Q: What is the target?

A: It is a ribosomal subunit interface protein from Candidatus Doudnabacteria, possibly just one domain of it. The binder is a nanobody, numbered sequentially rather than by an antibody scheme. All structures and effects on binding here are computed, and none is measured.

Q: These are the starting sequences.

Target: MNITIKTTNFKLTNAIREYVENKLKSLYRHSGKLQIARIELEFLETKHTGEKYRAEATVDAPHAVYRAESTMTDLYASIDTLIPKIVTQIEKNKEKSVSKNRKAQRELKAQQ

Nanobody: EVQLVESGGGLVQAGGSLRLSCVASGILISRNTMAWYRQPPGNERDWVATIGRNYIAYADSVKGRFTVSRDNAKNTLYLQMNSLEPEDTATYYCWDVDKLIWGQGTLVTVSS

This is the structural model for those sequences.
Amino acid sequence: MNITIKTTNFKLTNAIREYVENKLKSLYRHSGKLQIARIELEFLETKHTGEKYRAEATVDAPHAVYRAESTMTDLYASIDTLIPKIVTQIEKNKEKSVSKNRKAQRELKAQQ
Amino acid sequence: EVQLVESGGGLVQAGGSLRLSCVASGILISRNTMAWYRQPPGNERDWVATIGRNYIAYADSVKGRFTVSRDNAKNTLYLQMNSLEPEDTATYYCWDVDKLIWGQGTLVTVSS
Repeated sequence: MNITIKTTNFKLTNAIREYVENKLKSLYRHSGKLQIARIELEFLETKHTGEKYRAEATVDAPHAVYRAESTMTDLYASIDTLIPKIVTQIEKNKEKSVSKNRKAQRELKAQQ
Repeated sequence: EVQLVESGGGLVQAGGSLRLSCVASGILISRNTMAWYRQPPGNERDWVATIGRNYIAYADSVKGRFTVSRDNAKNTLYLQMNSLEPEDTATYYCWDVDKLIWGQGTLVTVSS
């Protein structure tokens, strides 16, 4: 699975990158059909809401795109709460996705 | 095999307290990020609290009333719920964020 991480208003450290990659690795073990994960992390500060971190994941699979967003006061909590939201979407489409993915993967291998 | 078994739910009057337990087997909760979710009747699962290796986070709706903790020796995750209100009525689920495993849930009913 190809993972890209974009941060806004704060620095992407090695610790943050490793944390995100480890969480997505577990997700990939759960569903090996995931292709690309795009992660956006944003530091937000307003007079009314205070300091918060927005985390957004867009995950591509052969026949589906899963998307989740979470905004918490702790960055790691925001990342963690994305995972069950994505899992819920994958499980909701599990039987249909499995059938479509088998067919799509055979067709892709036949073209290569 | 990995299992999470919740207990401690029941009927309680508003203003009361309950302590939920989640006993884990096949994993060590001390190494994993663990969370509590709840599903109100007729609604989707909502995040309640997360305990990671270096942080604890709560949903705004439960801050100051709920406390998540774990006992590594007993391999058990806890949720102490105080000042309960009817809106807290839900099935409460334990979630291992790293292994992507849900428990079966324990029902909490808060009467006015």

Where is the site?

A: It is mostly helical, taking in target Y19, K23, S26, L27 and H30, then Y76, A77, D80, I83, P84 and V87. M72 on a strand and D74 in a loop complete it.

Q: Each design mutates the running best, initially the starting nanobody. What do Y55->H and A57->F do in CDR2?

A: Y55 packs against target D74, Y76, A77 and D80 and hydrogen bonds to D80, while A57 has no steady contact. Predicted affinity is much lower, and no reliable pose emerges. Histidine may not match tyrosine's reach, or phenylalanine may crowd the interface.

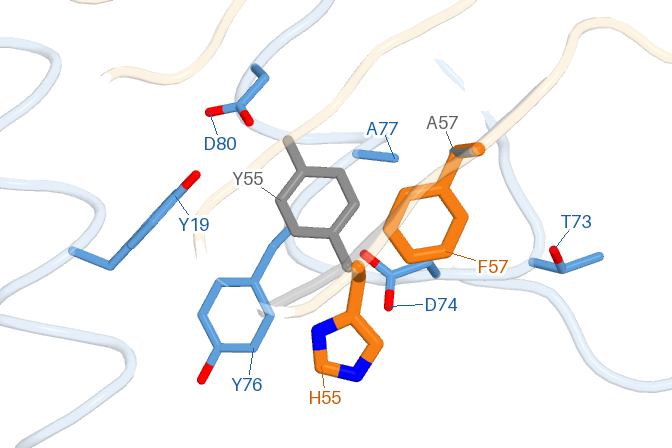
Y55->H and A57->F near target D74, Y76, A77 and D80, with old side chains gray, new ones orange and target residues blue. Only one of the repeated predictions is pictured each time, with dashes for its possible hydrogen bonds; the discussion ignores those that don't recur across predictions.

Q: What about L100->I in CDR3?

A: L100 rests against target S26, H30 and V87. The mutation is disfavored by the calculation. The binding pose becomes uncertain, so contacts cannot explain why this modest change in branching matters.

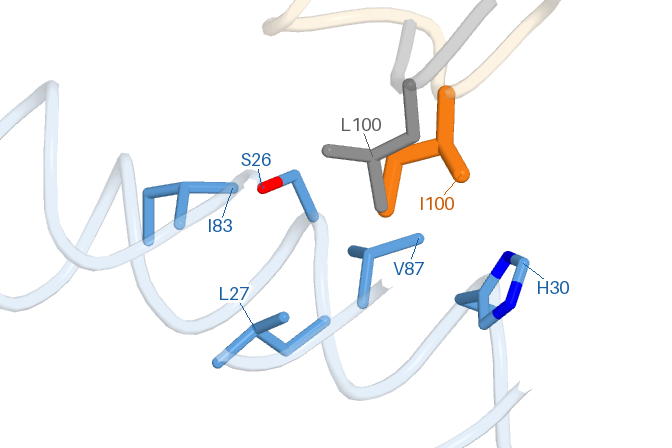
L100->I with target S26, L27, H30, I83 and V87.

Q: And L100->I together with T33->S?

A: T33, in CDR1, hydrogen bonds to target K23, and L100 touches S26, H30 and V87. Predicted affinity is higher, making this the running best. S33 hydrogen bonds to target Y19 and D80, while I100 keeps leucine's contacts and adds L27 and I83. Since L100->I alone is disfavored, the gain seems to need serine, by itself or in partnership. Losing threonine's methyl may let the hydroxyl settle among new partners.

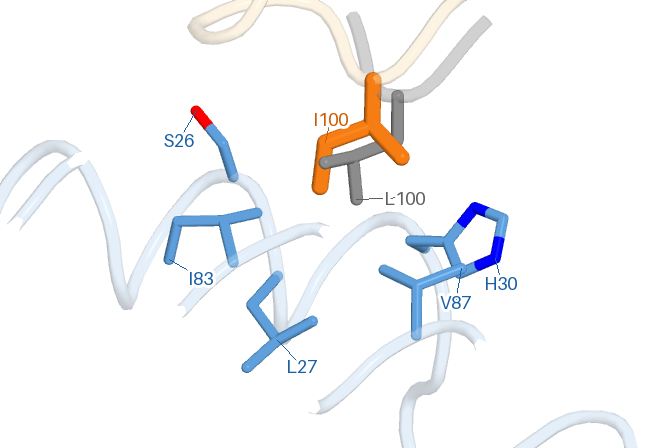
L100->I among target S26, L27, H30, I83 and V87.

Q: How do W95->Y and I100->N fare in CDR3?

A: W95 lies on target P84, and I100 on S26, L27, H30, I83 and V87. The calculation strongly disfavors the pair and cannot place the binder confidently. A polar amide probably suits that largely hydrophobic patch poorly, and tyrosine may cover the proline less well.

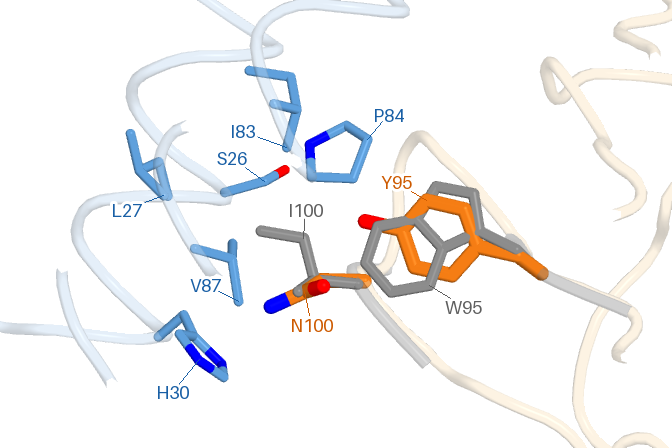
W95->Y and I100->N beside target L27, H30, I83, P84 and V87.

Q: What happens with K99->A?

A: This CDR3 lysine has no steady contact with the target. Predicted affinity is lower with alanine, which makes no lasting contact either, so the interface offers no explanation.

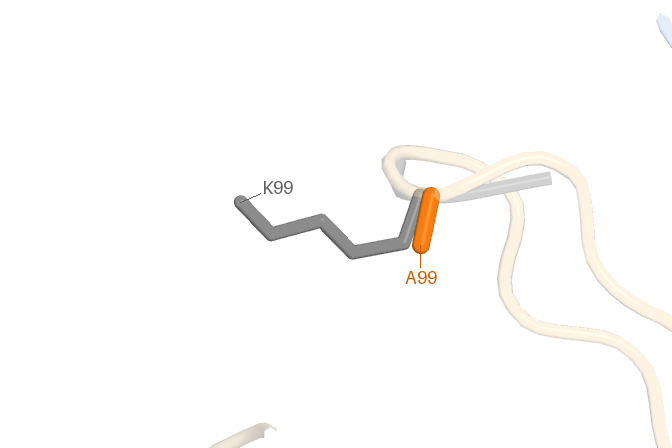
K99->A, with no target residue near enough to draw.

Q: What about T50->S and Y55->L in CDR2?

A: T50 has no regular target partner, whereas Y55 packs on target D74, Y76 and A77 and hydrogen bonds to D80. This design has much lower predicted affinity and no dependable pose. Leucine lacks both the ring and the hydroxyl, a plausible cause, though the serine could contribute.

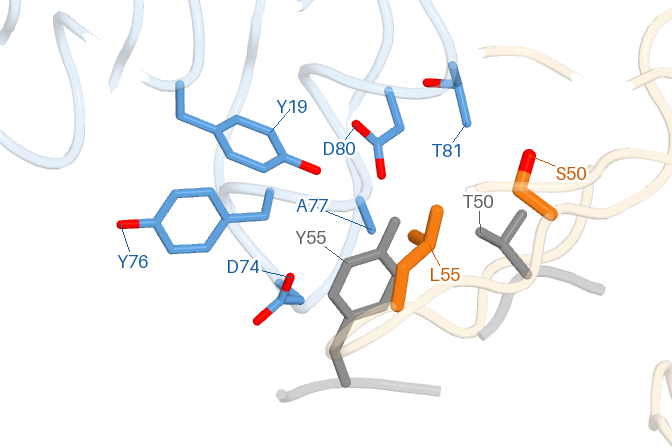
T50->S and Y55->L near target D74, Y76, A77 and D80.

Q: How does R53->P fare?

A: R53, in CDR2, makes no consistent contact with the target. Proline is favored by the calculation and joins the running best. It only grazes target Y19, which explains little. It may steady the loop leading to the binder's Y55, or removing a positive charge may help.

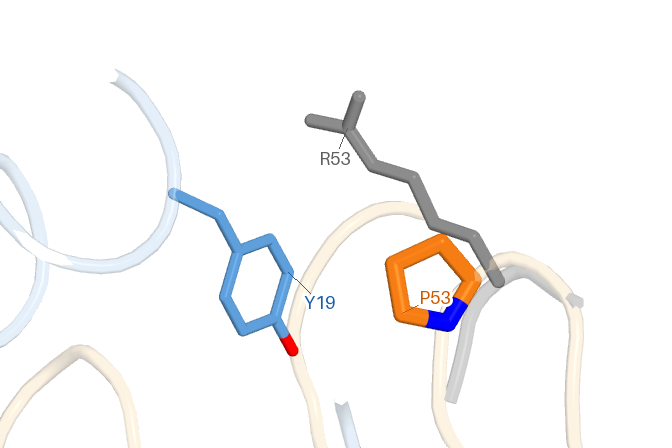
R53->P beside target Y19.

Q: And W95->Y with I100->Q?

A: W95 covers target P84, and I100 meets S26, L27, H30 and I83. Predicted affinity is far lower, with the pose unresolved. Like asparagine, glutamine offers an amide to a mostly nonpolar surface. Both designs also carry W95->Y, however, so either position could be responsible.

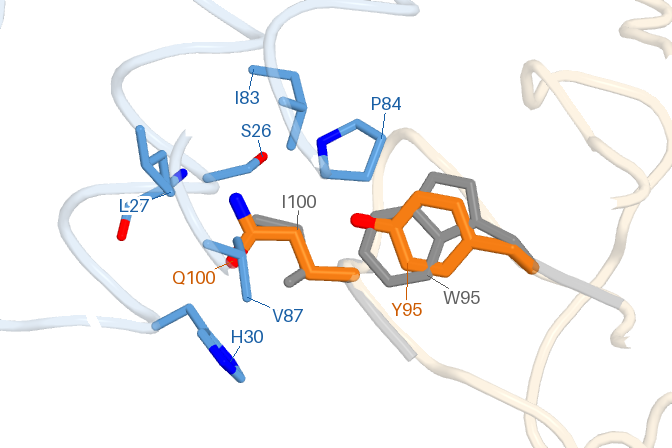
W95->Y and I100->Q near target L27, H30, I83, P84 and V87.

Q: What do S33->N and Y55->V do?

A: S33 hydrogen bonds to target Y19 and D80. Y55 also bonds to D80, while lying against D74, Y76 and A77. The combination is heavily disfavored by the calculation, and no clear pose forms. Valine is short and has no polar group, and asparagine may be too large for serine's place.

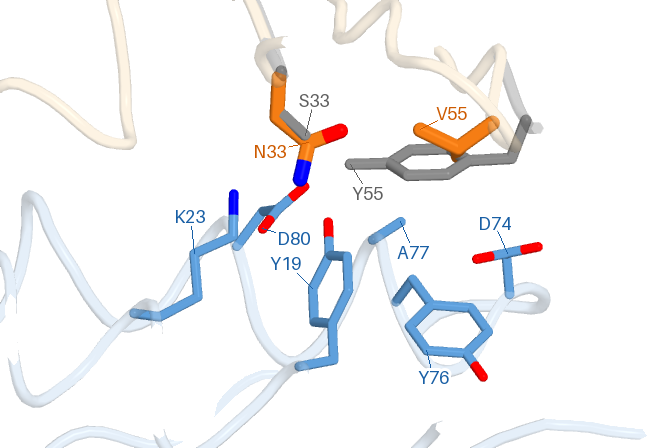
S33->N and Y55->V with target Y19, K23, D74, Y76 and D80.

Q: What if both become histidine, S33->H and Y55->H?

A: This again replaces both residues that hydrogen bond to target D80, with S33 also reaching Y19 and Y55 covering D74, Y76 and A77. Predicted affinity is much lower, and the binder's placement is unreliable. Histidine can form hydrogen bonds, but their geometry probably matters here.

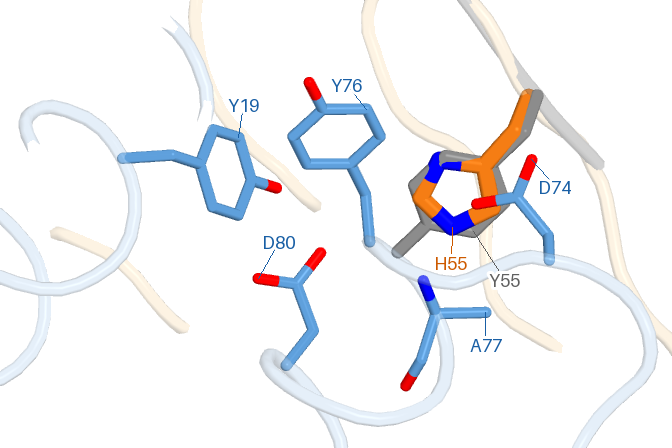
Y55->H near target Y19, D74, Y76, A77 and D80.

Q: How about S33->L with D98->N?

A: S33 bonds to target Y19 and D80. D98, in CDR3, forms a salt bridge with target K23 and a backbone hydrogen bond to S26. The calculation disfavors this by a wide margin, giving no trustworthy pose. Leucine removes a hydroxyl and asparagine removes a charge, and either loss could be costly.

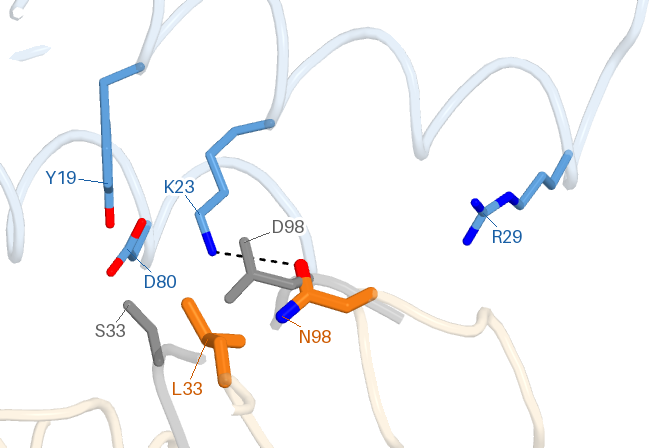
S33->L and D98->N beside target Y19, K23, R29 and D80.

Q: And D98->A alone?

A: The aspartate pairs with target K23 and makes the backbone hydrogen bond to S26. With alanine, predicted affinity is far lower and the pose is in doubt. Alanine could in principle keep a backbone bond, so the lost salt bridge is the likelier cause, which also fits the asparagine design.

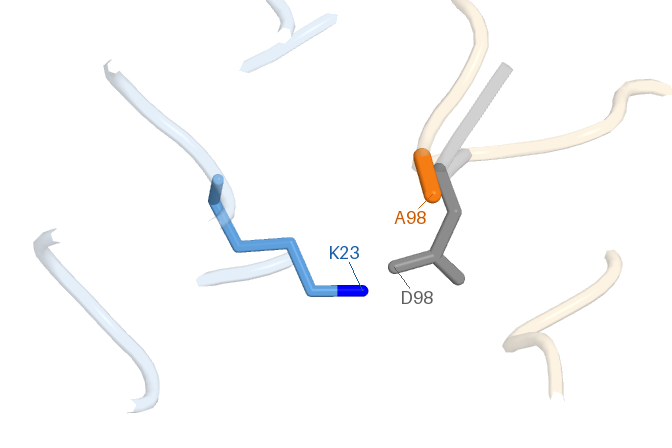
D98->A beside target K23.

Q: What comes of S33->W, P53->Y and V97->P?

A: S33 bonds to target Y19 and D80, P53 brushes Y19, and V97 in CDR3 packs against D80 and I83. The trio is strongly disfavored by the calculation and lacks a settled pose. The large rings may crowd the area around target Y19, and proline may distort CDR3, but their effects cannot be separated.

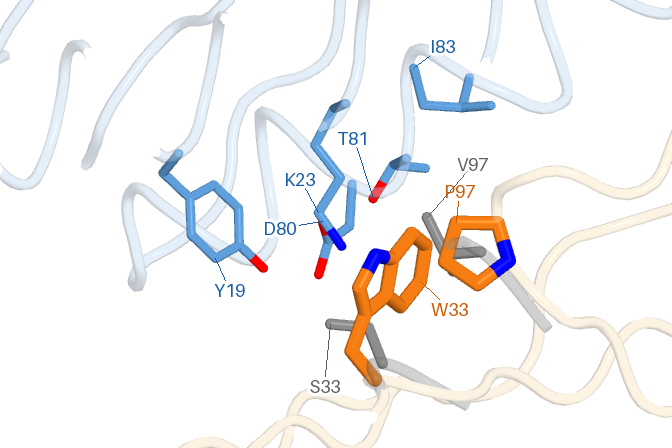
S33->W and V97->P near target Y19, K23, D80 and I83.

Q: What about P53->E, N54->D and I100->E?

A: P53 lightly touches target Y19, its CDR2 neighbor N54 has no steady contact, and I100 sits against S26, L27, H30 and I83. Much lower affinity is predicted, without a credible pose. Burying glutamate against hydrophobic side chains is probably costly, and the CDR2 acids might also be repelled by target D74 and D80.

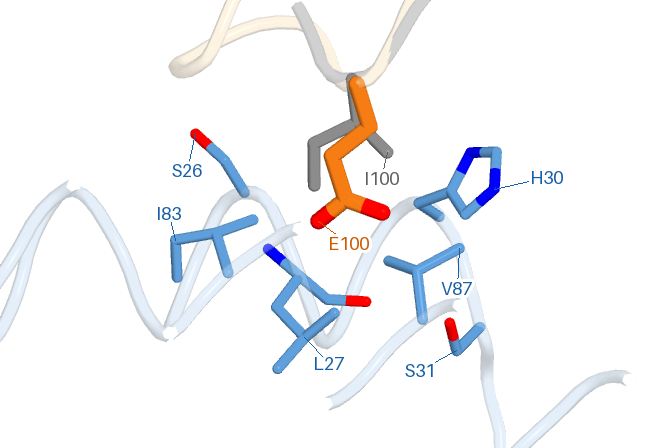
I100->E among target S26, L27, H30, I83 and V87.

Q: And S33->W by itself?

A: Serine supplies the hydrogen bonds to target Y19 and D80. The calculation strongly disfavors tryptophan and finds no convincing pose. This single mutation is enough to do the damage, likely through excess bulk and the missing hydroxyl. That fits the asparagine, histidine and leucine designs too.

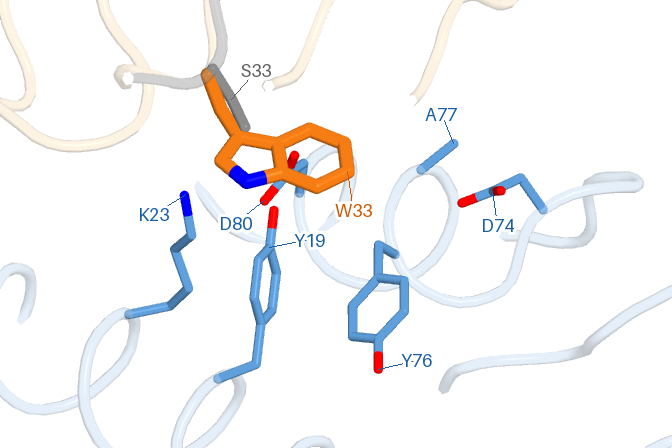
S33->W with target Y19, K23, Y76 and D80.

Q: What do L28->D, N32->D and N54->S do?

A: L28 and N32 lie in CDR1 and N54 in CDR2, and none touches the target steadily. Predicted affinity is higher, so all three enter the running best. The aspartates make no lasting contact, and S54 just skims target Y76. Elsewhere, the binder's D98 now also packs against target K23, while I100 loses S26. Added negative charge may complement this lysine-rich target, but the contacts say little and no single mutation can be credited.

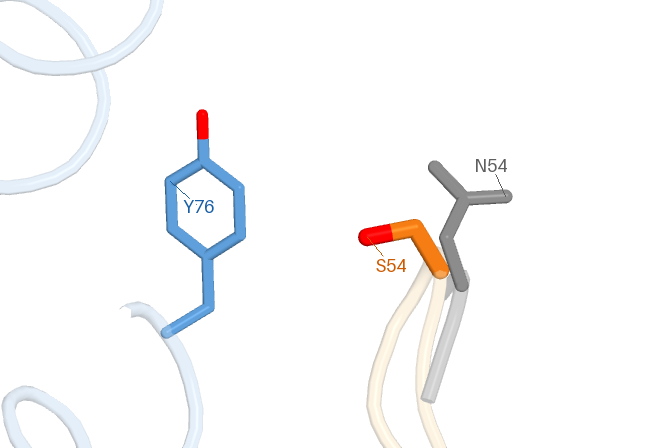
N54->S beside target Y76.

Q: Which design is best overall?

A: That one, carrying L28->D, N32->D, T33->S, R53->P, N54->S and L100->I. Its predicted affinity is far higher than the starting nanobody's, and its interface is modelled with confidence.

Final nanobody: EVQLVESGGGLVQAGGSLRLSCVASGIDISRDSMAWYRQPPGNERDWVATIGPSYIAYADSVKGRFTVSRDNAKNTLYLQMNSLEPEDTATYYCWDVDKIIWGQGTLVTVSS

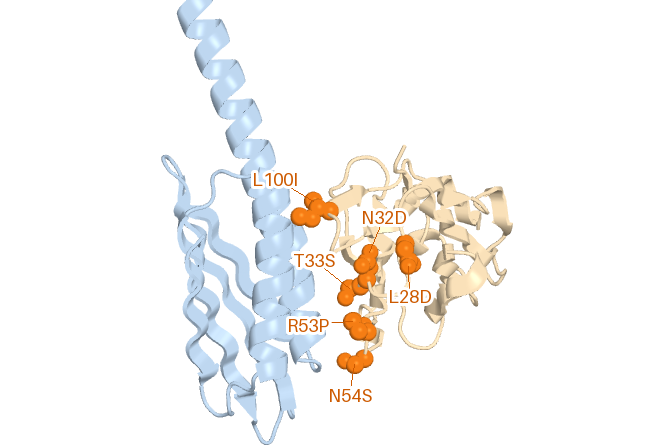
The whole final complex, with the target pale blue, the binder pale orange and side chains that differ from the start as orange spheres.

Q: What does this target want from a binder?

A: The predictions favor a small hydroxyl at binder position 33, where serine ends up hydrogen bonding to target Y19, K23 and D80, and an acid at 98 to pair with K23. Single mutations support both. They also favor keeping tyrosine at 55, against target D74, Y76, A77 and D80, and a hydrophobic residue at 100, against L27, H30, I83 and V87, with isoleucine favored only alongside S33.

The binder's W95 and framework Y37 cover target P84, V97 meets D80 and I83, and framework W47 meets M72, though none is mutated alone. At the margins, the calculation favors proline at 53, lysine over alanine at 99, and D28, D32 and S54 as a group.

It argues against bulk at 33 and removing the charge at 98. Replacing Y55 or W95, or making 100 polar or charged, is also disfavored, although that evidence comes only from combined mutations.